Client: The target is methylated-DNA--[protein]-cysteine S-methyltransferase.

Target sequence: MDNMKGTDFQIKVWKELERIPVGETRTYKEIAEAIGCPKSYRAVANACSANPNPIVIPCHRVVRSNGALGGYSGVGGVVKKREILESEGVILANLQHH

Starting minibinder: QFILARIEALSDEEANLMYLIVDAVGGNPDTISKAELRTRIQSFINTYSEEKGKKYNITLEEAKIALRILDAL

Modelled complex:
């Protein structure tokens, strides 16, 4: 059941975030492409930061195209985002190989 | 709705601004008509506040630019 509250665009982004498996990442640009709005990557980043439930909706799994982590609006900021990604098995050095 | 395709034909910066304003006004870029979007952007401008601008990361001047872009589409 969909209990998210937000704009239609935010909900599209958050639903796409839910599809990212543990141990994987996507770029903001890849999310923009997946929701049918390929030039919307800044709006995607805004939607990620507006995530109402970062425990459930995995906005930490979205990173910048260059492999940099970007922001994290959850408690602990980018330091926590790195910790969560590493606990999920993401090898941060490998992000720039794509 | 053809508005999404017309937004995607814009420069990257213009397209990003249009997506930001569509989100700020609660629109769906897949389905919102030009006329409905224009109405909502005008309302956003008319009721603009610093709190709303911070929430959506869009300035009043950017919202006005978005309206001009939309009118040119």
């Amino acid at each position: 059941m969909d209990n998210m509250k937000g704009t239609d665009f935010q909900i599209k982004v958050w639903k796409e975030l839910e599809r990212i498996p543990v141990g994987e990442t996507r770029t903001y640009k890849e999310i923009a492409e997946a929701i049918g709005c390929p030039k919307s990557y800044r709006a995607v980043a805004n939607a990620c930061s507006a995530n109402p439930n970062p425990i459930v909706i995995p906005c930490h799994r979205v990173v910048r195209s260059n492999g940099a982590l970007g922001g994290y609006s959850g408690v602990g900021g980018v330091v926590k985002k790195r910790e969560i990604l590493e606990s999920e098995g993401v090898i941060l050095a490998n992000l720039q190989h794509h | 709705q053809f508005i999404l395709a017309r937004i995607e034909a814009l420069s990257d910066e213009e397209a990003n601004l249009m997506y930001l304003i569509v989100d700020a006004v609660g629109g769906n870029p897949d389905t919102i008509s030009k006329a409905e979007l224009r109405t909502r952007i005008q309302s956003f401008i008319n009721t603009y506040s610093e709190e709303k601008g911070k929430k959506y990361n869009i300035t009043l001047e950017e919202a006005k630019i978005a309206l001009r872009i939309l009118d040119a589409l």

Consultant: Every structure and binding effect discussed here is computed rather than measured.

Client: The first step changes the binder with L20A and D30E. Is this variant predicted to bind less well than the starting design?

Consultant: Yes, weaker binding is predicted, so neither change stays. L20A shortens a hydrophobic side chain in helix 2, and D30E lengthens an acidic one in a loop. Neither design has a reliable placement on the target, so contacts cannot explain the loss.

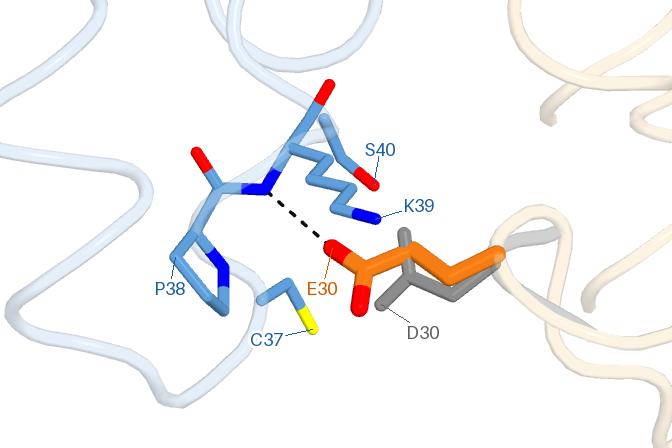
D30E near target C37, P38, K39 and S40, with the old binder laid onto the new pose, the old side chain gray, the new one orange and target residues blue. The close-ups each come from a single predicted structure, whose polar contacts are dashed; only those that persist from model to model count as bonds in the text.

Client: Describe how L20D alone is predicted to bind compared with the starting design.

Consultant: It is predicted to bind more weakly and is dropped. It puts a charge in place of a hydrocarbon side chain, but both poses are too uncertain to show what that charge meets.

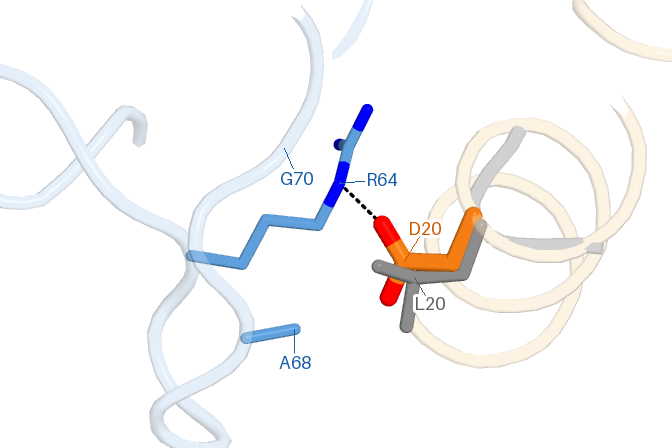
L20D with target R64, A68 and G70, the old binder laid onto the new pose.

Client: Can you tell me how predicted binding shifts, if at all, with E8D and Y56W?

Consultant: Predicted binding shifts upward, making this the best design so far. A credible pose now appears. The backbone of binder D8, in helix 1, hydrogen-bonds to target K39. W56, in helix 4, rests against target Q10 and hydrogen-bonds through its backbone to target N46. The larger ring may offer more packing surface, but the two changes arrive together and neither can take the credit alone.

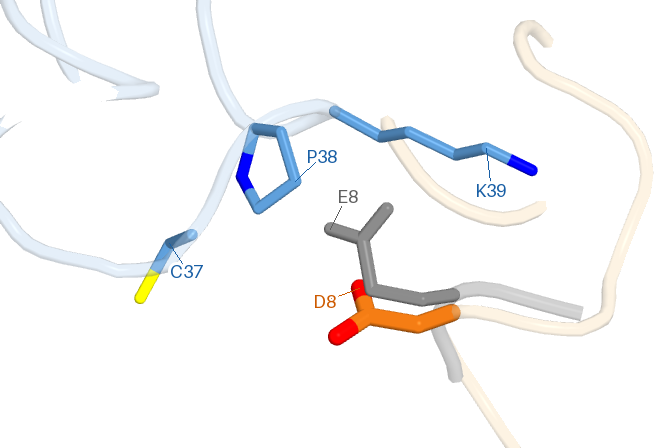
E8D beside target C37, P38 and K39.

Client: Is D12E expected to bind less well than the best design so far?

Consultant: No, better binding is expected, and E12 is kept. In binder helix 2, D12 forms a salt bridge with target K39. E12 pairs with target K29 instead, and both hydrogen-bonds to and packs against target Y41. Binder N16 also gains a hydrogen bond to the K39 backbone. The charge is unchanged, so glutamate's extra reach is the likely advantage.

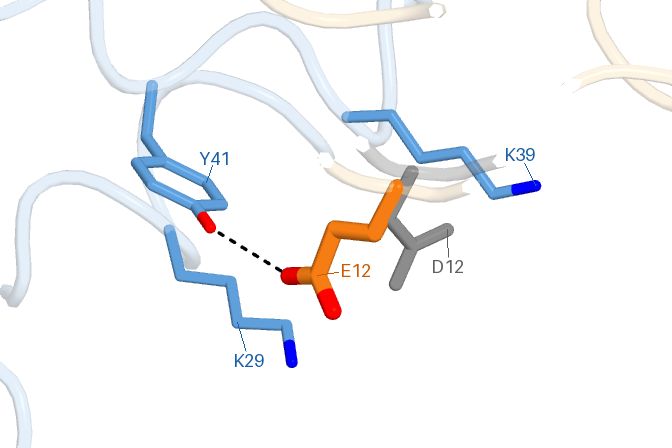
D12E with target K29, K39 and Y41.

Client: Describe how L20V is modelled to bind compared with the best design so far.

Consultant: It binds far more tightly in the prediction and is carried forward. Leucine and valine both sit against target R42 and A43, so the contacts alone don't explain so large a gain. Perhaps the shorter side chain lets helix 2 settle more snugly while still covering the methyl group of A43 and the hydrocarbon stem of R42.

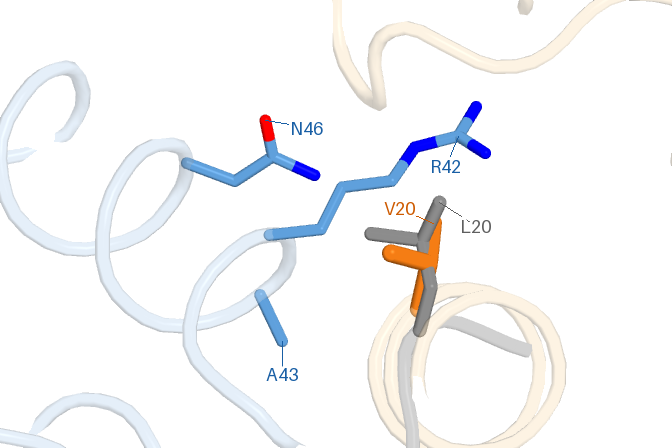
L20V with target R42, A43 and N46.

Client: How does computed binding shift, if at all, with V20Q?

Consultant: The computed shift is steeply downward, so valine stays. Its packing against target R42 and A43 gives way to an uncertain pose. Glutamine is longer and ends in a polar amide, which plausibly suits a close, nonpolar contact poorly.

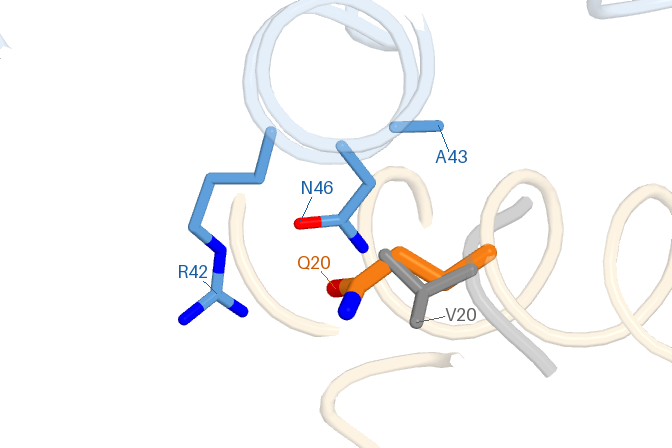
V20Q with target R42, A43 and N46.

Client: Is V20W with I58E expected to bind less well than the best design so far?

Consultant: Yes, much weaker binding is expected, and both are discarded. Binder V20 packs against target R42 and A43, while I58, in a loop, only grazes R42. The variant has no dependable pose. Tryptophan may be too bulky where valine fits, but the new charge at 58 could also contribute.

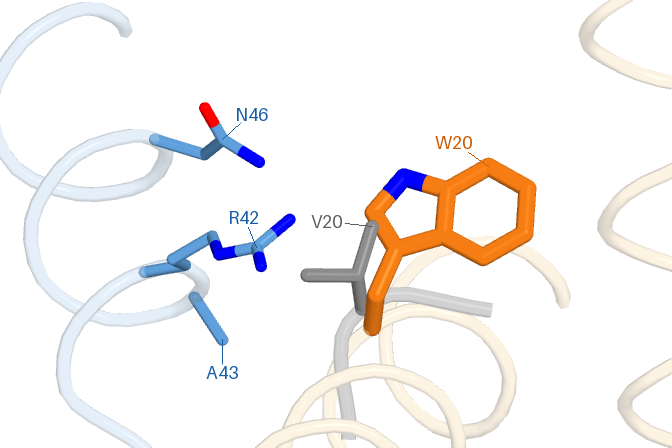
V20W with target R42, A43 and N46.

Client: Describe the predicted binding of L10R with N16Y against the best design so far.

Consultant: It is modelled as far weaker, with no settled pose, so neither is kept. Binder L10, in a loop, hydrogen-bonds through its backbone to target K39. N16, in helix 2, hydrogen-bonds to the backbone of target K39, Y41 and R42 and nestles against S40, Y41 and R42. Tyrosine probably cannot mimic that compact amide, though an arginine at 10 might also be repelled by K39.

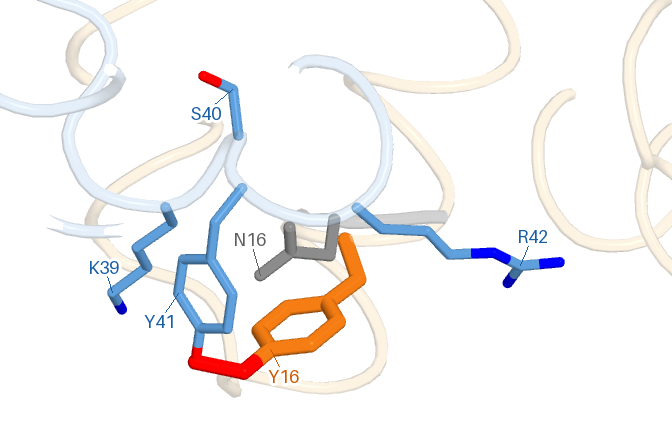
N16Y with target K39, S40, Y41 and R42.

Client: Could you tell me how modelled binding shifts with D8T and I58E?

Consultant: It shifts sharply downward in the prediction, and both are dropped. The backbone bond from binder D8 to target K39 and the light touch of I58 on target R42 give way to an unresolved pose. Losing an acid near K39 may hurt. I58E now features in two large losses, but always with another change, so its role is unclear.

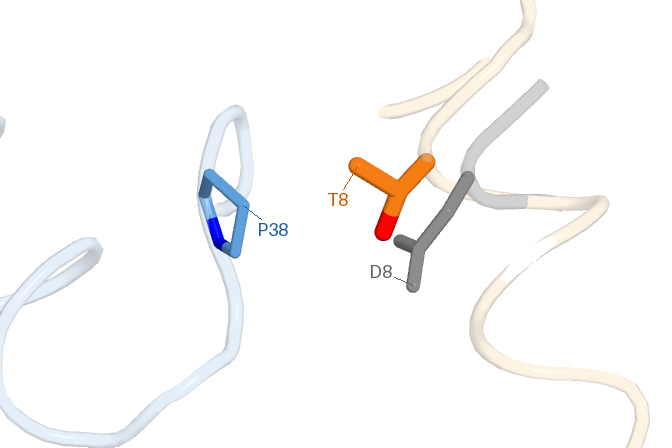
D8T beside target P38.

Client: Is D8E with D23V predicted to bind less well than the best design so far?

Consultant: Yes, weaker binding is predicted, so both aspartates stay. Binder E8 keeps the backbone bond to target K39, adds a bond to that residue's backbone, and packs against target P38 and K39. Binder E12 also gains packing on K39, and N16 a hydrogen bond to target Y41. In helix 2, however, D23 hydrogen-bonds to target T7 and touches T7 and F9, whereas V23 retains only the F9 contact. Losing T7 may outweigh the additions, although this step cannot separate the changes.

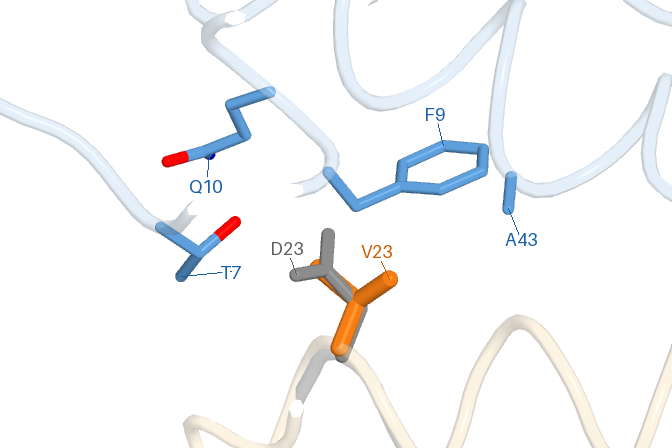
D23V with target T7, F9, Q10 and A43.

Client: Describe how Y19F with E62Q compares with the best design so far.

Consultant: It is predicted to bind far more weakly and is set aside. Binder Y19, in helix 2, lies against target C37, K39 and S40, and E62, in helix 5, forms a salt bridge with target R42. Removing the hydroxyl from one and the charge from the other leaves no trustworthy pose. The lost charge pair is a plausible cause, but the hydroxyl may matter too.

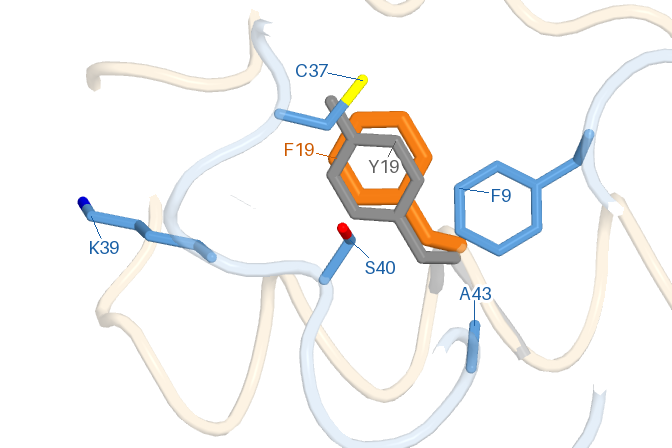
Y19F with target F9, C37, K39, S40 and A43, the variant laid onto the earlier design's pose.

Client: How does computed binding shift, if at all, with D23F alone?

Consultant: Predicted binding shifts downward, so D23 remains. Phenylalanine packs against target F9 and A43 but gives up aspartate's hydrogen bond and packing with target T7. Binder N28 also loses its hydrogen bond to target D8. Together with the valine variant, this suggests that a polar link to T7 is worth more here than hydrophobic surface.

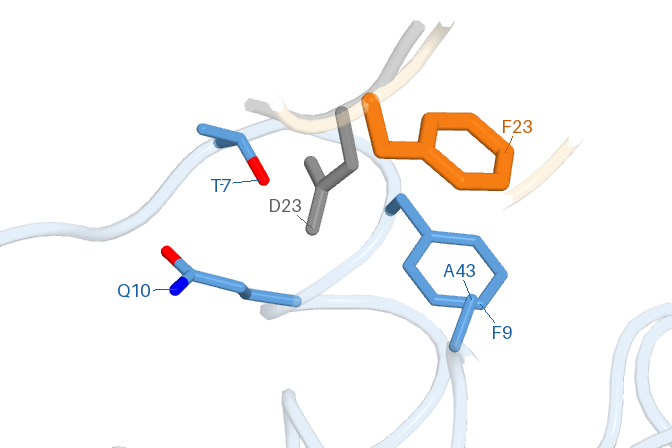
D23F with target T7, F9, Q10 and A43.

Client: Is V20S with W56Y expected to bind less well than the best design so far?

Consultant: Yes, far weaker binding is expected, and neither is retained. Binder V20 packs against target R42 and A43, and the W56 backbone bonds to target N46, whereas the variant cannot be placed with any certainty. Serine offers little nonpolar surface, and tyrosine restores the smaller starting ring. Either or both could be responsible.

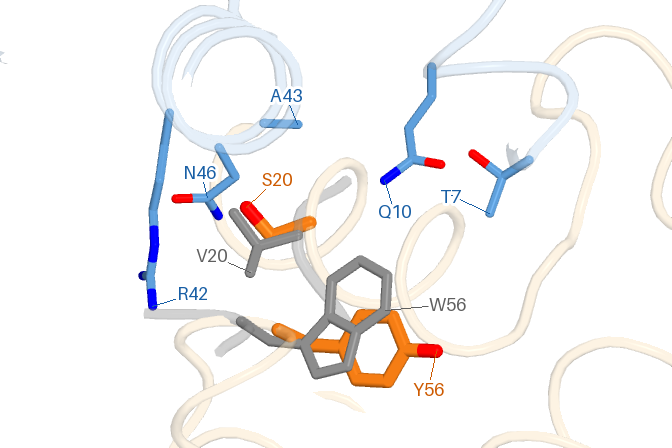
V20S and W56Y with target T7, Q10, R42, A43 and N46.

Client: Describe how L4K with N57R is predicted to bind compared with the best design so far.

Consultant: It is modelled to bind more tightly, and both changes are carried forward. In binder helix 1, L4 has no lasting contact with the target, while K4 hydrogen-bonds to the backbone of target G36, as lysine's long reach and terminal amine allow. In the loop, R57 keeps the backbone bond that N57 makes to target R42 and adds packing against target N46. Either new contact could account for the gain.

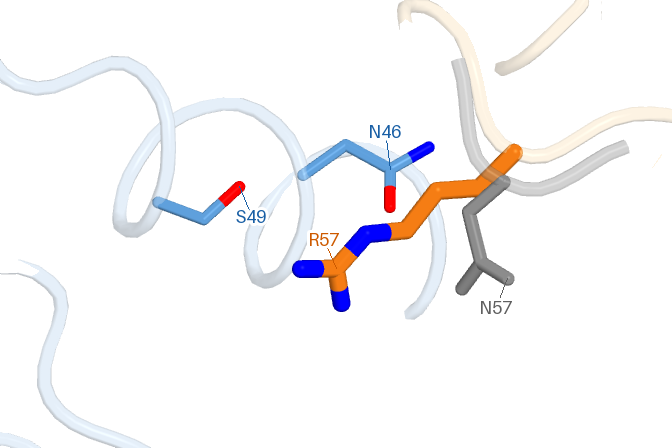
N57R with target N46 and S49.

Client: Can you tell me how modelled binding shifts with R57M?

Consultant: It doesn't shift appreciably in the prediction, so R57 stays. Methionine makes the same backbone bond to target R42 and also packs against N46. The positive charge therefore seems dispensable, with a long, flexible side chain sufficient for that contact.

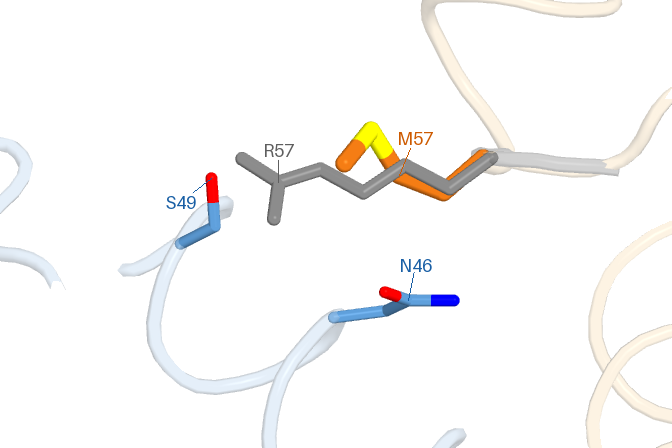
R57M with target N46 and S49.

Client: Is K4Q with N16Y predicted to bind less well than the best design so far?

Consultant: Yes, much weaker binding is predicted, and both are rejected. The pose becomes unreliable, leaving no evidence of binder K4's bond to target G36 or N16's network along target K39 to R42. Earlier designs hold a pose without K4, and both N16Y variants lose theirs, so suspicion falls on the tyrosine, although it is never tested alone.

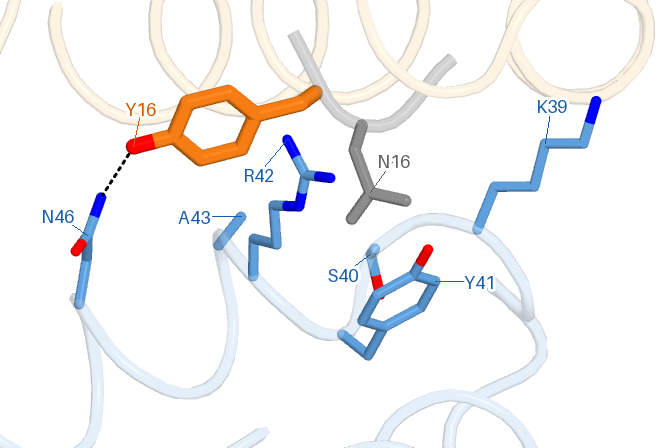
N16Y with target K39, S40, Y41, R42, A43 and N46.

Client: Which design is best overall?

Consultant: The one carrying L4K, E8D, D12E, L20V, Y56W and N57R. It is predicted to bind far better than the start, with a confidently modelled interface.

Final sequence: QFIKARIDALSEEEANLMYVIVDAVGGNPDTISKAELRTRIQSFINTYSEEKGKKWRITLEEAKIALRILDAL

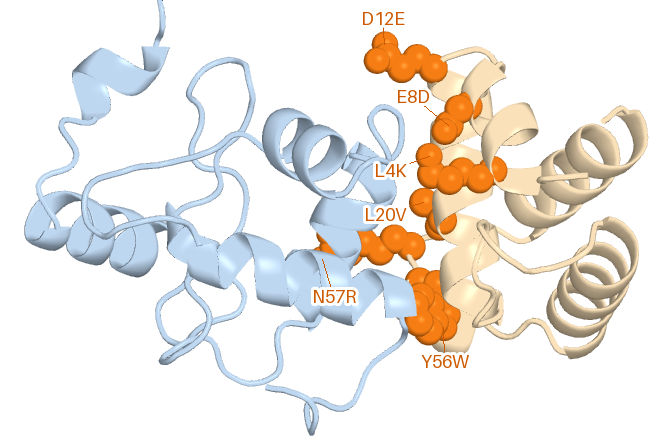
The whole final complex, with the target pale blue, the binder pale orange and side chains that differ from the start as orange spheres.

Client: What does this target want from a binder?

Consultant: The predictions favor a helix laid along target C37 to A43. On the binder, that means a compact amide at 16 to hydrogen-bond to the target backbone, tyrosine at 19 against C37, K39 and S40, and a small hydrophobic side chain at 20, with valine the best of those tried, against R42 and A43. Aspartate at 23 links to target T7.

Around that core, binder acids meet the target's positive charges: E12 with K29, D30 with K12 and E62 with R42. The backbones of binder D8 and L10 hold target K39, and those of W56 and R57 hold N46 and R42, respectively. Binder K4 reaches target G36, while arginine or methionine at 57 covers N46.

The predictions disfavor glutamine or aspartate at binder position 20 and phenylalanine at 23. On the less certain evidence of paired changes, they also argue against tryptophan, serine or alanine at 20, valine at 23, tyrosine at 16, and removing Y19's hydroxyl together with E62's charge.